# Changing a nanobody against a bacterial cyclic di-GMP-binding protein

The target, a bacterial cyclic diguanosine monophosphate-binding protein: MDERRKFSRILFDTKARLFTESQVWETRILDLSLNGALVASPNDFSPEGNSLSLAFSLPESDVEVQMQTLIAHQKPGMIGLKCEHIDVESISHLRRMVELNLGDASLLNRELEHFIESHEKGD

The starting binder, a nanobody (VHH): QVQLQESGGGLVQAGDSLRLSCTTSGSTDNIALVGWFRQAPGEEREFGASILNGGSTNYADSVKGRFTISRDNAKNTVYLQMNSLKAEDTAVYYCAAVEVGIFLYNPEYHYWGQGTQVTVSS

Here is the predicted structure of the unmutated complex.
Amino acid sequence: MDERRKFSRILFDTKARLFTESQVWETRILDLSLNGALVASPNDFSPEGNSLSLAFSLPESDVEVQMQTLIAHQKPGMIGLKCEHIDVESISHLRRMVELNLGDASLLNRELEHFIESHEKGD
Amino acid sequence: QVQLQESGGGLVQAGDSLRLSCTTSGSTDNIALVGWFRQAPGEEREFGASILNGGSTNYADSVKGRFTISRDNAKNTVYLQMNSLKAEDTAVYYCAAVEVGIFLYNPEYHYWGQGTQVTVSS
């Protein structure tokens, strides 16, 4: 099993929020990668558009990670979110979490560094 | 490498209850979500209900209030309790599972059982 599956298991079933300026839903993370997230369908999910923020706290931490996303797919029980933006602070928190939980995950850390370089504007 | 097996289908009368079981085996550590679907002859497959490992559930409007999905993680089994059955509930019922870590934001139900027939007579 590769490091990507190990990464996904750390955040699996983590409580999360989907929100806009006017709407908020509670959900759970099913899968996360550098390109987006899979979350459980919230109750009464009726977004006004496709743009959503996704926020969740890292395990055993007050640190919150936030992604700006687009709804890419809605499937029975699940929503696929494409990551449009994640700030450098959130990426750094994810990297620290990986280091603390997986130890030497150098391949995953390299993927995170590549993700930061390819997704940041005017870094 | 994940196998799903439905059981508990059969012939019942309208108004009866029936409980379906879906047992998962194989490499189940990465299964995030199990769902129940149904398909009547000549129709497309219809979502009924889904449940996460942590117990959170989601239901289609057509079954809400009559069907209850639940799980027993010690037995790797997901149940669909169907109450107040109607003739229109007649279908082949399938369980299906979503594996995480492969299809991050474009999910599919990747594993399917072979189905169990439920027939509701009047």

Residues are numbered sequentially along each chain, without an antibody numbering scheme. All structures and binding outcomes here come from a model, and none is measured in the laboratory.

The target's site includes helical residues (Arg5, Ser8, Arg9), strand residues (Asp13, Arg28, Leu30, Asp31, Leu38, Met78) and loop residues (Phe12, Asn43, Pro76). At the start, the binder's CDR1 lies against Phe12 and Met78, and its CDR2 against Phe12, Arg28 and Leu30. CDR3 forms salt bridges with Arg5 and Lys75, while the binder's framework residues Phe37 and Phe47 rest on Pro76.

Each step changes the binder and is compared with the best design so far.

## Step 1: D29F/V100L/Y105L

The binder's Asp29, in CDR1, has no stable contact with the target. In CDR3, Val100 only grazes the target's Arg5, Leu30 and Asp31, and Tyr105 lies against Gly80.

Predicted affinity increases, and all three changes are carried forward. Phe29 meets the target's Arg9, Leu100 fits against Ser8, Arg9 and Phe12, and Leu105 touches Gly36. The binder's Thr57 and Tyr59 also gain backbone hydrogen bonds to Asn43. Added nonpolar contact along the helix is a plausible reason, but no single change can be credited.

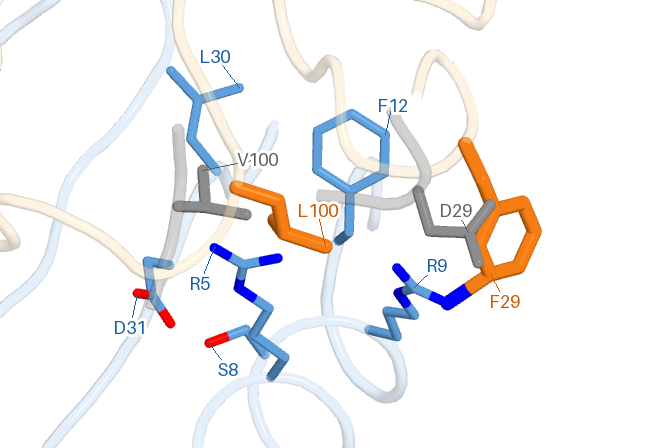
V100L and D29F near the target's Arg5, Ser8, Arg9 and Phe12, with old side chains gray, new ones orange and target residues blue. Here and below, any dashes link polar atoms that lie close in one sampled model; the text counts only contacts that most of the models share.

## Step 2: L52Y

Leu52, in the binder's CDR2, sits against the target's Arg28, Leu30 and Ala40.

With tyrosine here, the design is far less likely to bind, by the model, and Leu52 stays. The variant cannot be placed on the target with confidence, so its contacts are unknown. A rigid ring may be too bulky for this space.

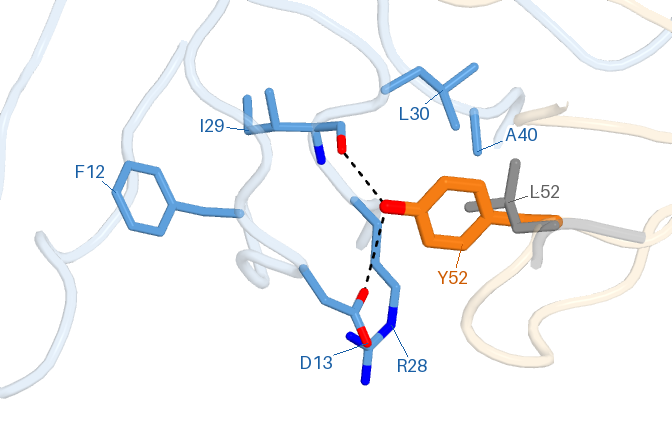
L52Y with the target's Arg28, Leu30 and Ala40.

## Step 3: L52F

The same leucine becomes phenylalanine, which lacks tyrosine's hydroxyl.

The result is a large predicted loss, and the change is dropped. Phe52 reaches the target's Leu30 and Ala40 but not Arg28. The binder's Gly101 gains a backbone hydrogen bond to Asp31, but the bonds from Thr57 and Tyr59 to Asn43 disappear, as does the salt bridge from framework Lys64 to Asp44. Since both aromatics fare poorly, the ring itself is the likely problem.

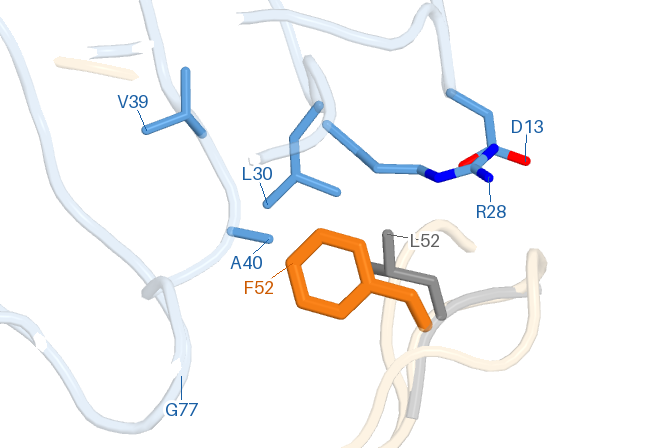
L52F beside the target's Arg28, Leu30 and Ala40.

## Step 4: G54N

The binder's Gly54, in CDR2, makes only marginal contact with the target's Asp13.

Predicted binding is sharply reduced, so glycine remains. Asn54 does touch and hydrogen-bond to Asp13. Elsewhere, however, the binder's Asn30 loses contact with Arg5, Leu52 with Leu30, and Tyr59 with Asn43. Making room for a side chain may shift the loop, at a cost the new bond cannot repay.

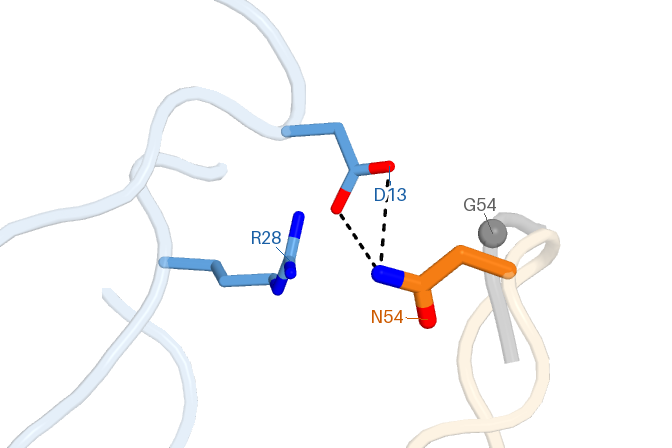
G54N near the target's Asp13 and Arg28.

## Step 5: L100Q

Leu100, in the binder's CDR3, covers the target's Ser8, Arg9 and Phe12.

Predicted affinity decreases with glutamine, and leucine is retained. Gln100 keeps only Phe12. The binder also loses Asn30's contact with Arg5 and the bonds from Thr57 and Tyr59 to Asn43. An unbranched, polar side chain probably fits this surface less snugly.

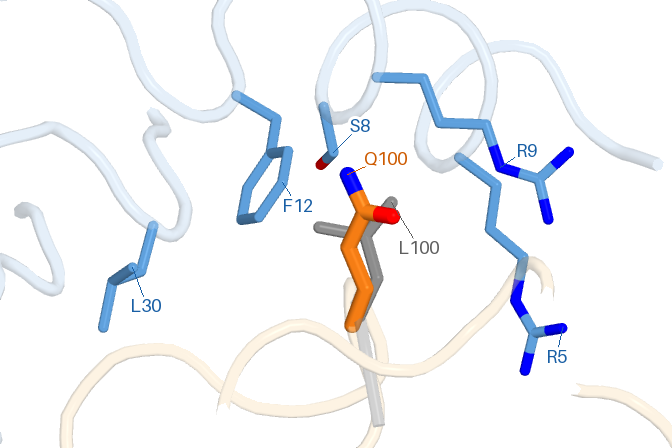
L100Q with the target's Ser8, Arg9 and Phe12.

## Step 6: S50A/L100F/L104V

Ser50, in the binder's CDR2, brushes the target's Gly77. In CDR3, Leu100 lies on Ser8, Arg9 and Phe12, and Leu104 on Asp31.

The combination gives a predicted loss and is set aside. Ala50 and Val104 make no lasting contact, Phe100 touches only Arg9, and the binder's Tyr59 loses its bond to Asn43. A poorer fit at position 100 may contribute, though the three effects cannot be separated.

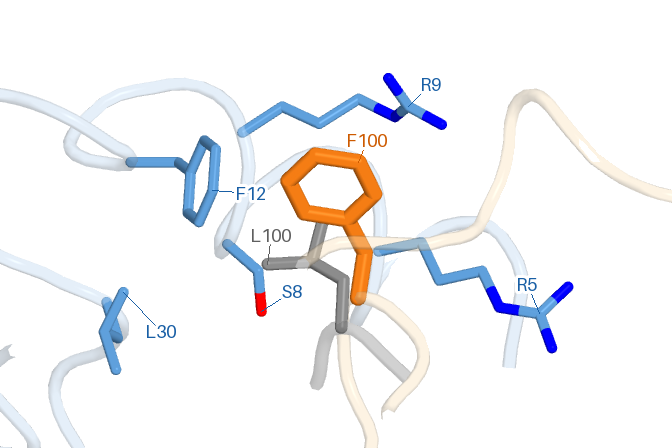
L100F beside the target's Ser8, Arg9 and Phe12.

## Step 7: Y109K

The binder's Tyr109, in CDR3, rests on the target's Pro76 and Met78 and hydrogen-bonds to the Pro76 backbone.

Lysine brings a large predicted loss, so tyrosine stays. The model finds no reliable arrangement for the complex. Aromatic rings sit well against proline and methionine, and a flexible, charged chain probably cannot replace that flat surface.

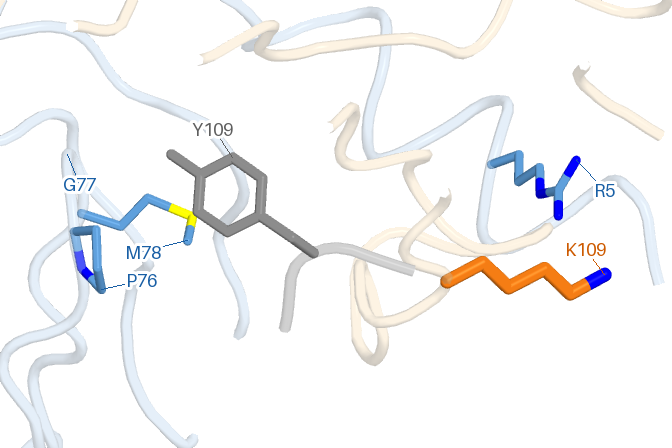
Y109K laid onto the earlier design's pose, near the target's Pro76, Gly77 and Met78.

## Step 8: T57N

Thr57, in the binder's CDR2, contacts the target's Asn43 through a backbone hydrogen bond.

Predicted binding is improved, and the Asn57 variant becomes the best design so far. It makes the same bond, so the contacts do not explain the gain. Asparagine may suit the local backbone shape better than β-branched threonine.

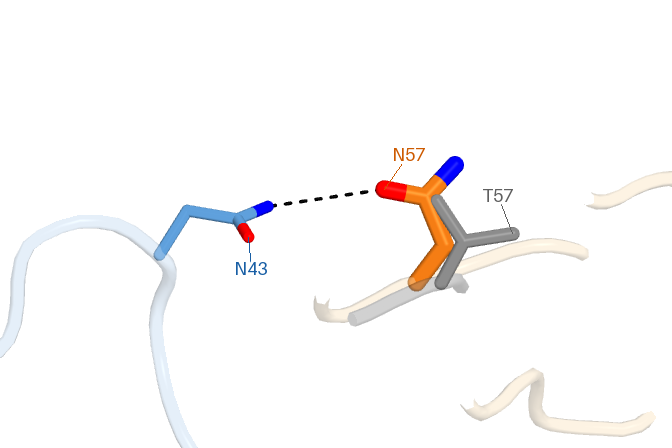
T57N next to the target's Asn43.

## Step 9: G54I

In the best design so far, the binder's Gly54 forms a backbone hydrogen bond to the target's Asp13.

Isoleucine makes the design much less likely to bind, by the model, and is discarded. No dependable pose emerges. As with asparagine, there may be too little room, or the loop may need a backbone conformation that glycine adopts most easily.

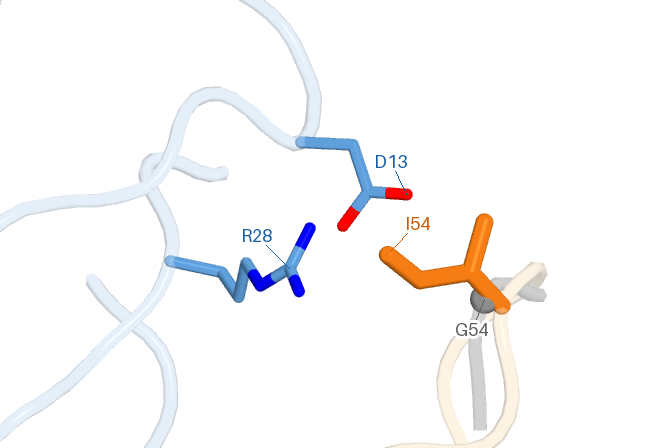
G54I with the target's Asp13 and Arg28.

## Step 10: I31G/G101Q/I102T

The binder's Ile31, in CDR1, lightly touches the target's Phe12. In CDR3, Gly101 skims Arg4, Ser8 and Asp31, while Ile102 has no persistent contact.

Together these changes reduce predicted binding, and none is kept. Gly31 and Thr102 engage the target as little as the old residues do. Gln101 gains a backbone hydrogen bond to Arg5, and the binder's Glu108 a salt bridge to Lys75. Lost are the Asn30 hydrogen bond to Arg9, the Glu99 salt bridge to Arg5 and the Leu100 contact with Ser8. This suggests a looser hold on the target's helix, without showing which change causes it.

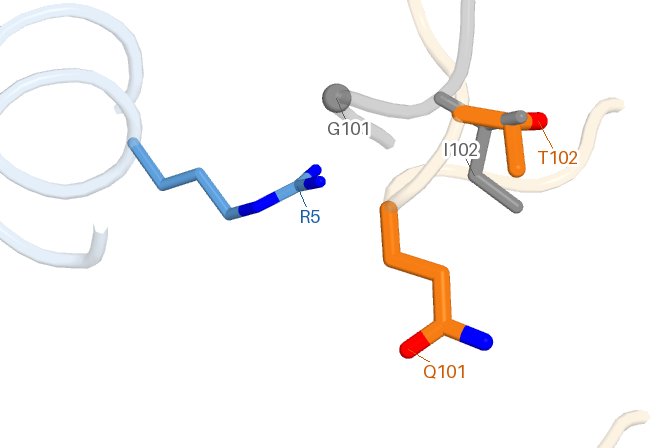
G101Q and I102T near the target's Arg5, with the old binder laid onto the new pose.

## Step 11: G54L

Leucine replaces the binder's Gly54, whose backbone bonds to the target's Asp13.

Predicted affinity decreases steeply, and glycine is kept. Leu54 presses against Asp13 without the hydrogen bond, while the binder's Leu52 gains contact with Ala40. Polar and nonpolar replacements have now both given large predicted losses, which points to a need for glycine's small size or backbone freedom.

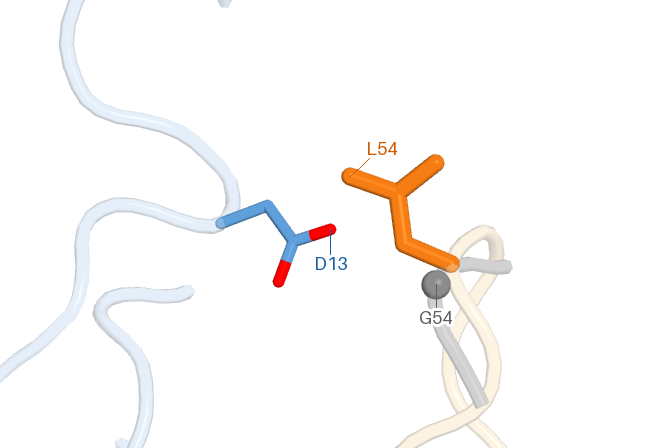
L100Y is shown separately; here G54L lies beside the target's Asp13.

## Step 12: L100Y

Tyrosine takes the place of the binder's Leu100, which spans the target's Ser8, Arg9 and Phe12.

This is a predicted loss, so leucine remains. Tyr100 touches only Phe12, and the binder's Gly54 loses its bond to Asp13. Glutamine, phenylalanine and tyrosine each cover just part of the patch, suggesting that leucine's branched shape matters more than size.

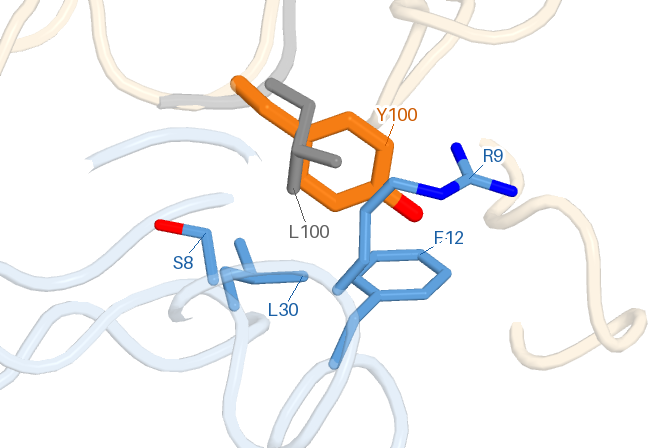
L100Y with the target's Ser8, Arg9 and Phe12.

## Step 13: L104S

Leu104, in the binder's CDR3, now makes only glancing contact with the target's Ser33 and Leu38.

Serine gives a predicted gain and is carried forward. Ser104 itself scarcely reaches Leu38, but its neighbors gain contacts: Phe103 with the target's Leu32, and Leu105 with Ala72 and Gly80. A small polar side chain probably lets the loop settle closer to the target.

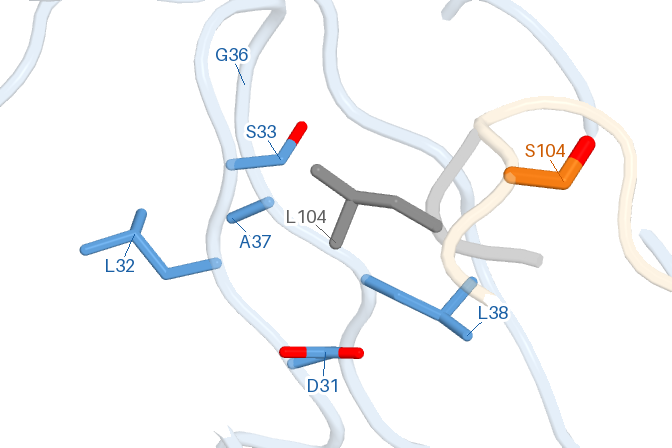
L104S near the target's Asp31, Leu32, Ser33 and Leu38.

## Step 14: P107Y

The binder's Pro107, in CDR3, nestles among the target's Leu38, Lys75 and Met78.

By the model, the tyrosine variant is far less likely to bind, and proline stays. Tyr107 touches Leu38, hydrogen-bonds to Asp31 and makes a backbone hydrogen bond to Lys75, while the binder's Glu108 gains a salt bridge to Lys75. The Met78 contact is gone, however. Proline's compact fit and its restraint on the loop seem to outweigh these polar additions.

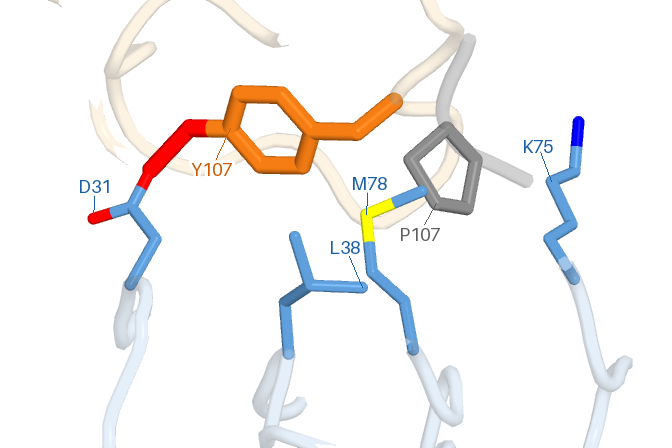
P107Y among the target's Asp31, Leu38, Lys75 and Met78.

## Step 15: S104H

The binder's Ser104, in CDR3, just grazes the target's Leu38.

Predicted binding is reduced with histidine, so serine is retained. His104 gains a backbone hydrogen bond to Asp31, but the neighboring Leu105 loses the target's Gly80 and Leu81. Like leucine, histidine may be too large to let the loop lie close.

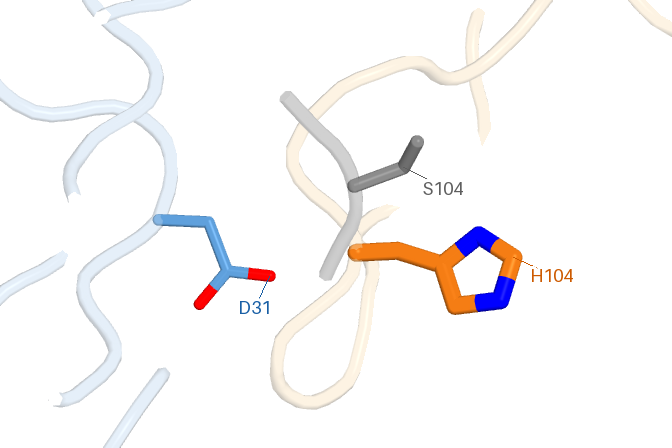
S104H next to the target's Asp31.

## The design with D29F/T57N/V100L/L104S/Y105L

The best design overall comes from step 13: QVQLQESGGGLVQAGDSLRLSCTTSGSTFNIALVGWFRQAPGEEREFGASILNGGSNNYADSVKGRFTISRDNAKNTVYLQMNSLKAEDTAVYYCAAVELGIFSLNPEYHYWGQGTQVTVSS

It is far more likely to bind than the starting nanobody, by the model, and its interface is predicted with confidence. Phe29 is no longer among the contacting residues, so its contribution is uncertain.

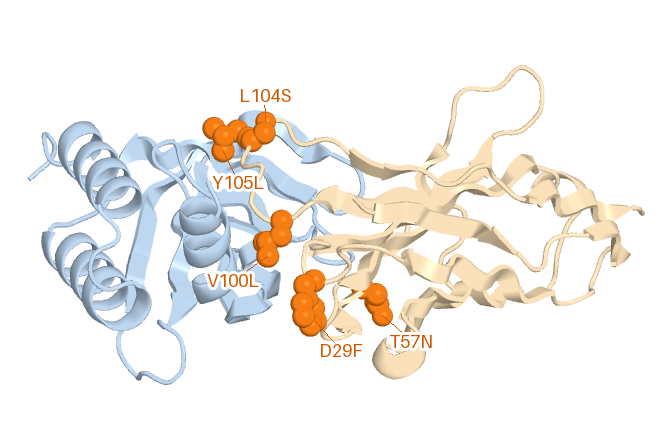
The whole final complex, with the target pale blue, the binder pale orange and side chains that differ from the start as orange spheres.

## What this target wants from a binder

The predictions favor closely fitting nonpolar side chains at four binder positions. These are Leu52 against the target's Arg28 and Leu30, Leu100 against Ser8, Arg9 and Phe12, Pro107 against Leu38, Lys75 and Met78, and Tyr109 against Pro76 and Met78. They also favor small residues beside the main contacts: glycine at 54, next to the target's Asp13, and serine at 104, apparently leaving Phe103 and Leu105 free to lie on the target. Asparagine is preferred to threonine at 57.

Polar contacts complete the modelled interface, although most are not tested individually. The binder's Asn30 and Glu99 meet the target's Arg9 and Arg5, residues 57 to 59 meet Asn43, and Lys64 pairs with Asp44.

The model disfavors aromatic rings at 52 and 100, glutamine at 100, every side chain tried at 54, histidine at 104, tyrosine at 107 and lysine at 109. A new hydrogen bond is a poor guide by itself, since several variants gain one while losing existing contacts and predicted affinity.